User: The target is a DUF1036 domain-containing protein from a Vulcanimicrobiota bacterium: MKLGLITALAALVLGASLYPSPAAAAFTVCNSTTYGVVNVAYAVTWRDSNNQPYGESQGWWAIDPDTCKIILKNDISAYTVYIYAFANSDPTNRWWGGTNNYCLDPHLKFLYHGDAMDAPCNAGKSFGMRYIDTGSQSTYTYYLYN

The starting binder is an antibody Fv: VH: EVKLHQSGAELVNPGASVKISCKAPGYDVTRFYVEWVKQRPGHGLEWIGEILSYYGIINYNEKFKDKATFTADTSSNTAYMQLSSLTSDDSAVYYCAKNSFDYWGQGTTVTVSS VL: DIELTQSPSSMYASLGERVTITCKASQDINNWLNWFQQKPGKSPKTLIYHAAMLDDGVPSRFSGSGSGQDYSLIISSLEFEDMGIYYCLQSDDTTYTFGGGTKLELK

In silico complex, binder last:
């Protein structure tokens, strides 16, 4: 990915540290579908130092055809990552999900911390989300296809 | 069925402040966005802003940033909107609503006397 | 801010008539448009979200359509209980905005 990294010239530039690709740690989703705009939400889970589970969900990112968006700007190596997506052109019949239930809000933008794992949902509604195997990498790009 | 419960009607003098409360029995009010909406005759509905207290997130409509202040009190499980420096333009019905506007409070009428 | 222009501002219609209310946005809002109904003396109630999705418990005579900047709420056959004011709301921007409302009255 970043080959010539660094570049220290950067000592001057705020975001440029010695090793720039800064927020390189990220989860990115690309729309490689033919369904027009696709709206994406994520859920992530992790465990704290006492092995207690935590979760967070957030949406929605509208992703134009043949483009990508970063939807989580964190080092994701310790997260278990899930997505749900639906096509503006066919939201009832074309969606991308799975069997991992988390709480999302279908009406508006949202950020649920803790609440993402509620059953039944304290906020939002339960959606079956797709597990994404990131290989425990700190950054990952996922492509939606037809 | 979820119901949001707001404090009662207020009759206040110009220049005063008023604080409207919003409760959601059975829900932790700090764990979802609480939306605040103004309704005046002839002006329809206006979004004032929202608070998600768990994360300390507050978003004001710029039009209301010097008029409204949102807070939430975890111990009483209550969200609040304070309106300051009241004028006749502030006479309205004010609503709180739960994230997604699925559930609305019954409204609080504020009347600013002359 | 994204402006929403509702049309008409008020109208009269007969029972059983097909009613169409429009909402035009000042920019593309990516189907992030909701429709609300407010009956006299009551709080608003969601009818449609994300342009065309019918909310739970809403009669099937209500439908929504549109994309980009142009959206419509349709009542296929007007019932007496449908009197009230209808509002659109966009949530594509971080500042939500409502349309001016459409007052629907029976002839």
């Amino acid at each position: 990915m970043k080959l010539g990294l660094i570049t220290a010239l950067a000592a001057l530039v705020l975001g440029a540290s010695l090793y720039p690709s800064p927020a390189a740690a990220a989860f990115t989703v690309c729309n490689s579908t033919t369904y027009g705009v696709v709206n994406v939400a994520y859920a992530v889970t992790w465990r704290d130092s006492n092995n207690q589970p935590y979760g967070e969900s957030q949406g929605w990112w509208a992703i134009d055809p043949d483009t990508c968006k970063i939807i989580l700007k964190n080092d994701i190596s310790a997260y278990t990552v899930y997505i749900y997506a639906f096509a503006n052109s066919d939201p009832t019949n074309r969606w991308w999900g799975g069997t991992n239930n988390y709480c999302l809000d279908p009406h508006l933008k949202f950020l649920y911390h803790g609440d993402a794992m509620d059953a039944p949902c304290n906020a939002g509604k339960s959606f079956g989300m797709r597990y994404i195997d990131t290989g425990s990498q700190s950054t990952y790009t996922y492509y939606l296809y037809n | 069925e979820v119901k949001l419960h707001q404090s009662g009607a207020e009759l206040v003098n110009p220049g005063a402040s008023v604080k409207i409360s919003c409760k959601a029995p059975g829900y932790d009010v700090t764990r979802f966005y609480v939306e605040w909406v103004k309704q005046r005759p002839g002006h329809g509905l206006e979004w004032i802003g929202e608070i998600l207290s768990y994360y300390g997130i507050i978003n004001y409509n710029e039009k209301f940033k010097d008029k409204a202040t949102f807070t939430a009190d975890t111990s009483s499980n209550t969200a609040y909107m304070q309106l300051s420096s009241l004028t006749s333009d502030d006479s309205a019905v004010y609503y709180c609503a739960k994230n997604s506007f699925d559930y609305w409070g019954q409204g609080t009428t504020v009347t600013v006397s002359s | 801010d994204i402006e929403l222009t509702q049309s008409p501002s008020s109208m009269y219609a007969s029972l059983g008539e097909r009613v169409t209310i429009t909402c035009k946005a000042s920019q593309d809002i990516n189907n992030w448009l909701n429709w609300f109904q407010q009956k006299p003396g009551k709080s608003p109630k969601t009818l449609i979200y994300h342009a065309a999705m019918l909310d739970d418990g809403v009669p099937s005579r209500f439908s929504g359509s549109g994309s980009g900047q142009d959206y419509s709420l349709i009542i296929s056959s007007l019932e007496f209980e449908d009197m009230g004011i209808y509002y659109c709301l966009q949530s594509d921007d971080t500042t939500y905005t409502f349309g001016g409302g459409t007052k629907l009255e029976l002839k």

Where do they meet?

Model: All structures and binding outcomes here are computed, not measured. HC and LC mark the binder's heavy and light chains, each numbered sequentially, and residues without a prefix are the target's. The site centers on D105 to D115, flanked by W60, F86 and N88, and by N122 and K125. Each step builds on the best design so far.

User: Is this binder improved by LC H50M?

Model: It appears not; predicted binding worsens. In CDR-L2, the histidine rests against F86 and hydrogen-bonds to N88. Methionine is a poor hydrogen-bond partner, which may explain the loss, though the variant cannot be placed reliably.

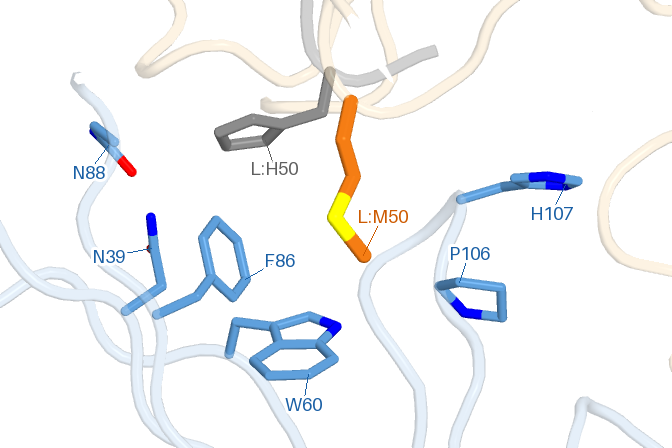
LC H50M near F86 and N88, with the old side chain gray, the new one orange and target residues blue. Dashes in these pictures mark polar contacts in a single prediction; the discussion ignores those that don't recur across predictions.

User: How does HC N59E + LC N31L change binding?

Model: It erodes predicted binding sharply. HC N59 in CDR-H2 only grazes K109, while LC N31 in CDR-L1 lies against N88. With two replacements and an uncertain pose, neither can be singled out.

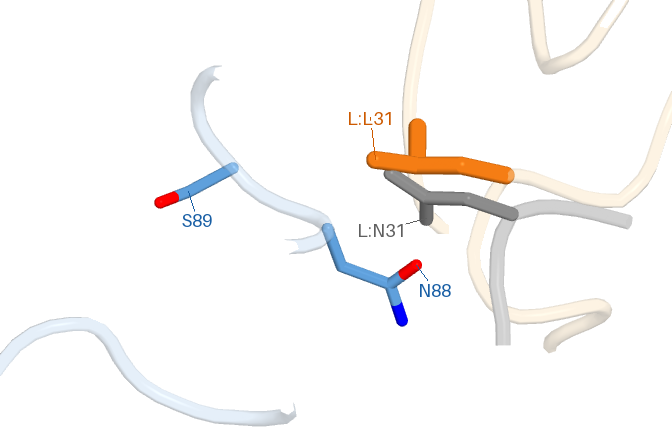
LC N31L with N88 and S89.

User: Is LC D55E + LC T94D harmful or helpful?

Model: Very helpful, the prediction says, and both carry forward. In CDR-L2, LC E55 keeps the aspartate's hydrogen bond to H107 and adds a salt bridge to K125, plausibly through its longer reach. The CDR-L3 replacement trades a marginal contact with K109 for one with M1. LC N34 also gains a hydrogen bond to the H107 backbone. Neither replacement's share is isolated.

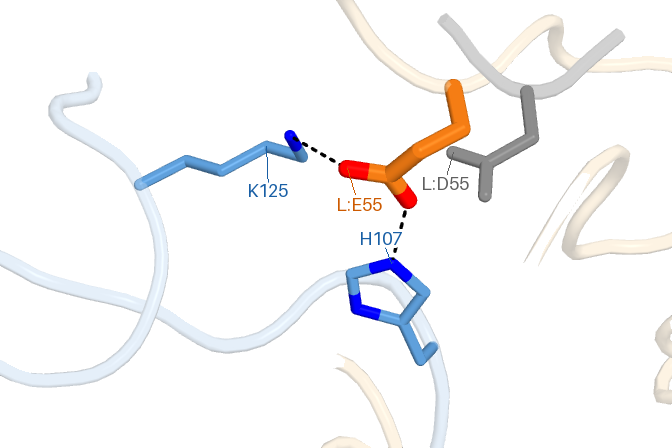
LC D55E with H107 and K125.

User: What is the impact of LC Y49S on binding strength?

Model: Predicted strength falls steeply. This framework tyrosine lies against P106, H107 and K125, whereas little serine reaches only H107. The LC N34 hydrogen bond and a salt bridge from LC D56 to K125 also vanish, suggesting that the ring supports its neighbors.

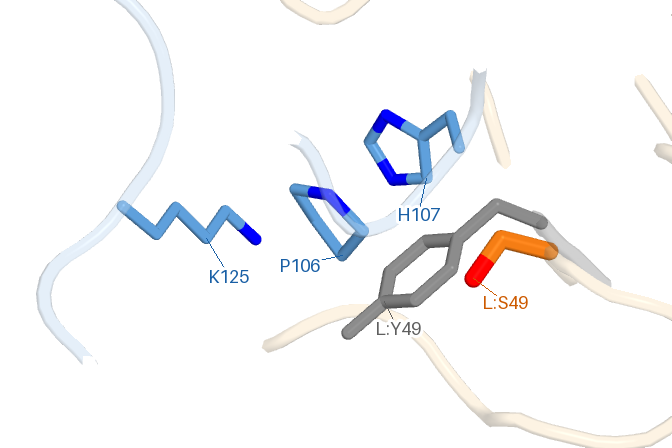
LC Y49S with P106, H107 and K125.

User: Does LC W32F + LC D94T improve the binder?

Model: It appears not; modelled binding is much worse. The CDR-L1 tryptophan spans N39, W60, F86, H107 and L108, but phenylalanine meets just W60 and K109. The restored LC T94 has no lasting contact. The pose shifts, bringing LC H50 to W60 and LC D92 to K109, while HC L52 and HC Y55 lose L111 and the latter loses its bond to E56.

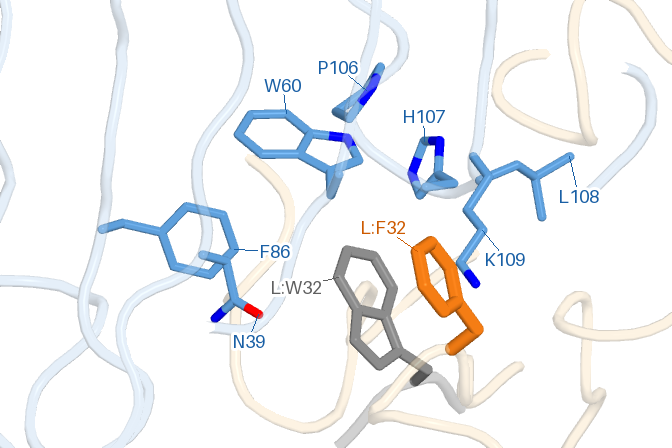
LC W32F with N39, W60, F86, H107, L108 and K109.

User: Briefly, how does HC Y54T + HC Y55R change binding?

Model: It weakens predicted binding. Both CDR-H2 tyrosines touch H113, and threonine gives that contact up. Arginine still lies against L111 and H113, but exchanges hydrogen bonds to E56 and H113 for a salt bridge to E56. The new charge pair apparently fails to cover the combined losses.

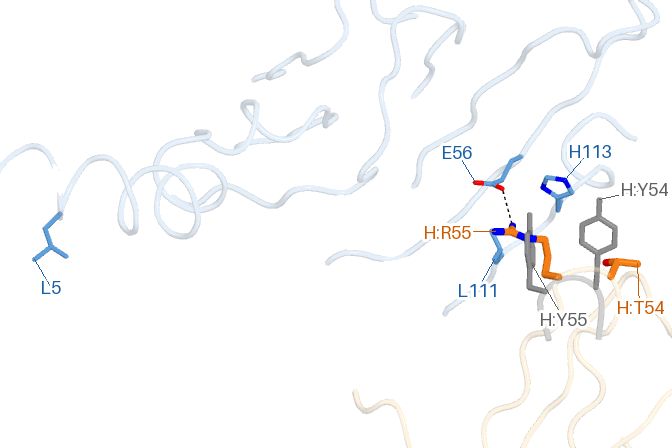
HC Y54T + HC Y55R with E56, L111 and H113.

User: Is LC W32F alone harmful or helpful?

Model: Very harmful, by prediction. The smaller ring again meets only W60 and K109, the pose shifts, and the same heavy-chain contacts disappear. This replacement therefore does damage without LC D94T, probably because tryptophan's broad ring sets the antibody's orientation.

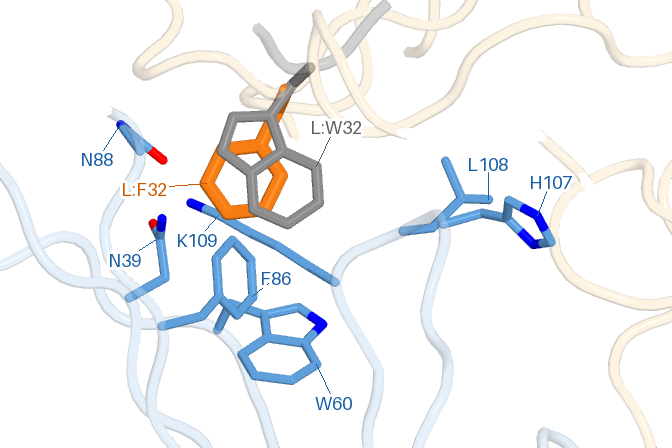
LC W32F with N39, W60, F86, N88, H107 and K109.

User: What does LC H50M do to binding strength in the best design so far?

Model: Computed strength drops greatly. Methionine retains F86 but loses both of histidine's hydrogen bonds, to the backbone and side chain of N88. Although LC S91 gains a bond to the H107 backbone, packing alone seems insufficient here.

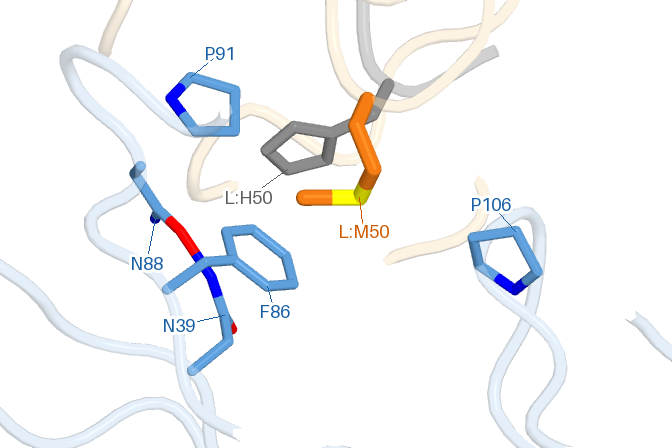
LC H50M with F86, N88 and P91.

User: Is the binder improved by LC Y49Q + LC D92T?

Model: Apparently not; predicted binding is far worse. The ring against P106, H107 and K125 is removed, while LC D92 in CDR-L3 has no stable contact to lose. That fits the serine result, but the new pose is unreliable and the replacements cannot be separated.

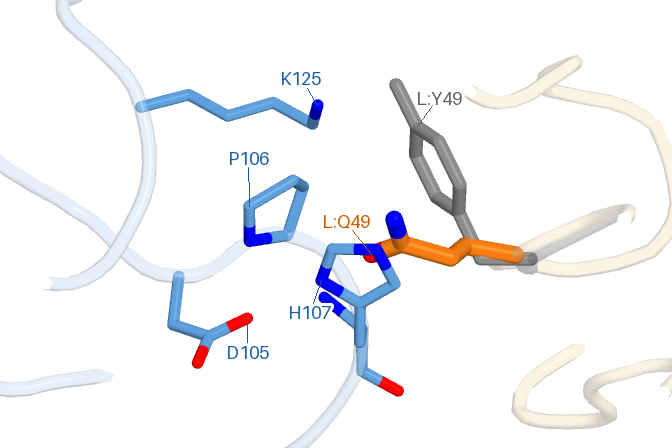
LC Y49Q, overlaid on the earlier design's pose, with P106, H107 and K125.

User: How does LC N34D change binding?

Model: It severely erodes modelled binding. The CDR-L1 asparagine hydrogen-bonds to the H107 backbone, whereas aspartate hardly reaches that residue. The two are similar in size, so losing the amide's hydrogen-bond donor is a likely cause. HC R31 gains contact with D115, but HC L52 loses L111 and HC Y55 loses E56.

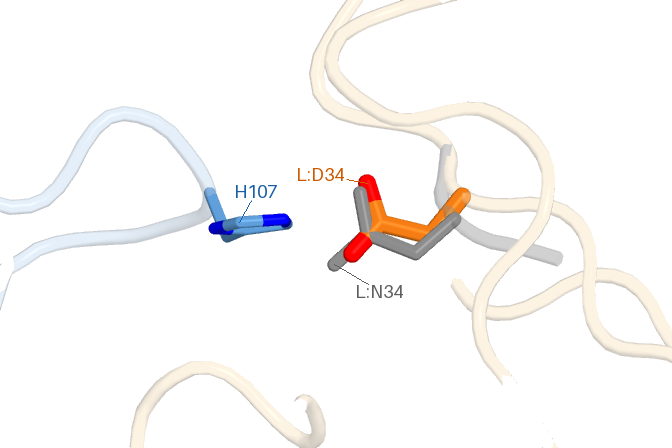
LC N34D with H107.

User: Does HC S100K + LC S91H harm or help?

Model: It is expected to harm binding greatly. In CDR-H3, a serine brushing D105 and H107 becomes a lysine against L108. In CDR-L3, histidine keeps L108 and adds K109. LC W32 gains a bond to N39, while HC Y27 loses N122. Larger side chains may crowd this loop, but the contacts do not clearly explain the drop.

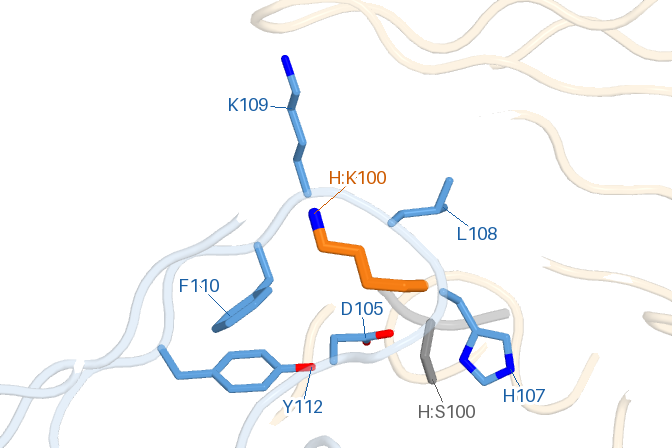
HC S100K with D105, H107 and L108.

User: Identify the impact of HC R31E on binding strength.

Model: Predicted strength increases, and the replacement is kept. Both side chains lie against H113 from CDR-H1, so the contacts leave the gain unexplained. Simple charge matching is no answer either, since nearby D115 is also negative.

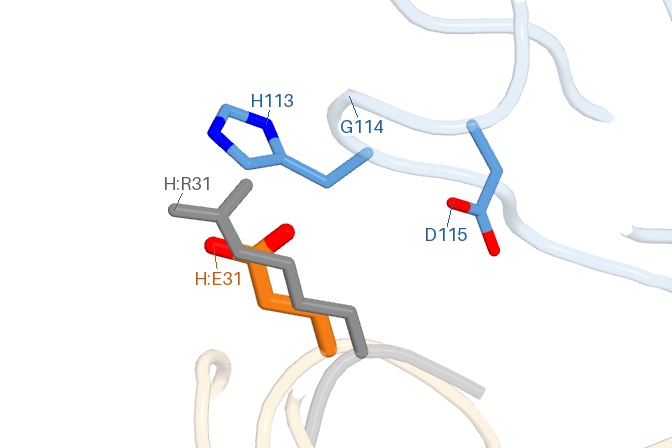
HC R31E with H113, G114 and D115.

User: Does HC F101G + LC N31P make a better binder?

Model: It appears not; computed binding worsens greatly. Glycine removes the CDR-H3 ring from L108. Proline touches F86, N88 and P91 but lacks asparagine's bond to the N88 backbone. Despite some new contacts elsewhere, LC W32 loses L108, and LC N34 and LC H50 lose their bonds to the H107 and N88 backbones. Either replacement could be responsible.

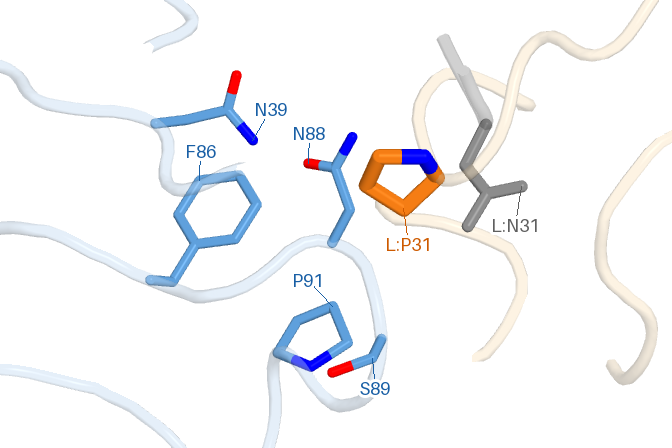
LC N31P with F86, N88 and P91.

User: Explain briefly how LC E55P changes binding.

Model: It cuts predicted binding sharply. Proline can form neither glutamate's hydrogen bond to H107 nor its salt bridge to K125. LC D56 loses K125 too, and two bonds to the N88 backbone disappear, so proline may also distort the loop.

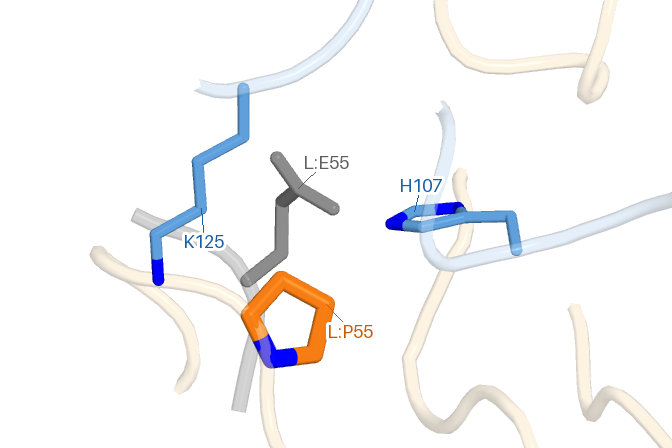
LC E55P with H107 and K125.

User: Is LC D92L harmful or helpful?

Model: Harmful, according to the prediction. Aspartate skims K109, and leucine finds no lasting partner. HC S100 also loses its bond to D105 and its contact with L108. A negative charge near K109 may help even without a firm salt bridge.

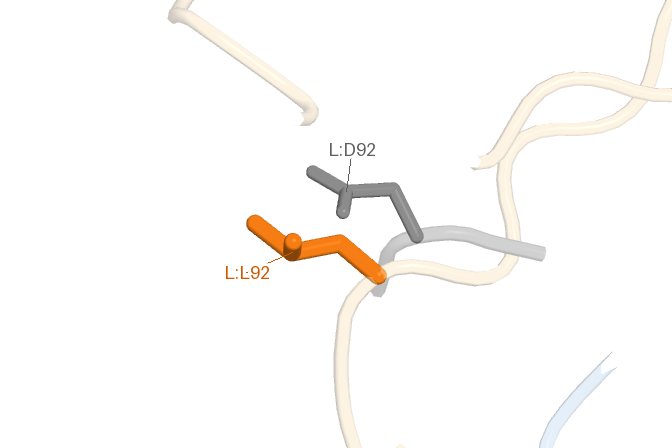
LC D92L, with no target residue near enough to show.

User: How does HC V29I + HC L52N affect binding strength?

Model: Predicted strength increases, and both are kept. Neither valine nor isoleucine holds a target contact from that CDR-H1 position. In CDR-H2, leucine's packing against L111 gives way to asparagine's hydrogen bond to its backbone. HC E31 picks up D115, HC Y33 picks up F110, and HC N99 bonds to the K109 backbone, while HC S100 leaves L108. An amide may suit this strand's accessible backbone, though isoleucine could contribute indirectly.

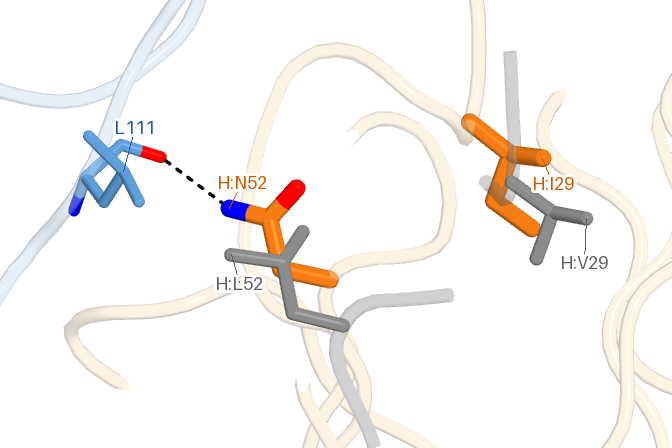
HC V29I + HC L52N with L111.

User: Which design comes out best overall?

Model: The one carrying HC V29I + HC R31E + HC L52N + LC D55E + LC T94D, predicted to bind far better than the start, with a confidently modelled interface.

Its sequence is: VH: EVKLHQSGAELVNPGASVKISCKAPGYDITEFYVEWVKQRPGHGLEWIGEINSYYGIINYNEKFKDKATFTADTSSNTAYMQLSSLTSDDSAVYYCAKNSFDYWGQGTTVTVSS VL: DIELTQSPSSMYASLGERVTITCKASQDINNWLNWFQQKPGKSPKTLIYHAAMLEDGVPSRFSGSGSGQDYSLIISSLEFEDMGIYYCLQSDDDTYTFGGGTKLELK

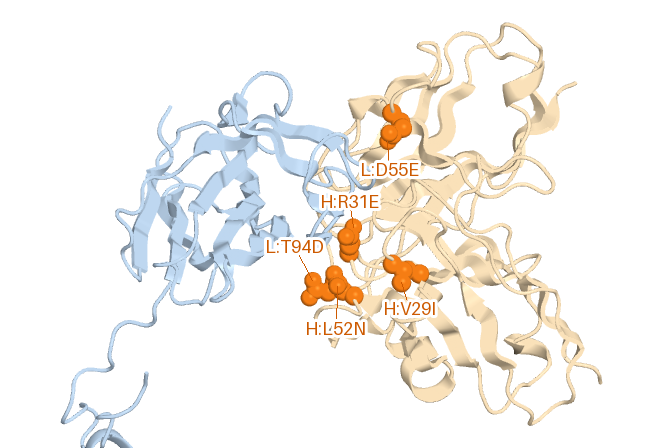
The final complex, with the target pale blue, the binder pale orange and side chains that differ from the start as orange spheres.

User: What does this target want from a binder?

Model: The predictions favor large aromatics around the H107 loop: LC W32 across N39, W60, F86 and H107, and LC Y49 against P106, H107 and K125. They also favor well-placed polar groups: LC H50 for N88, the LC N34 amide for the H107 backbone, and LC E55 for H107 and, alongside LC D56, K125.

On the heavy chain they favor HC E31, which in the final model hydrogen-bonds to the backbone of H113, D115 and A116 despite the nearby like charge. Support for HC N52 at L111, HC Y54 and HC Y55 at H113, and HC F101 at L108 comes only from paired replacements.

The predictions argue against shrinking the aromatics, removing those hydrogen-bonding groups or putting leucine at LC 92, and against enlarging HC S100 and LC S91 together, even though that adds contacts.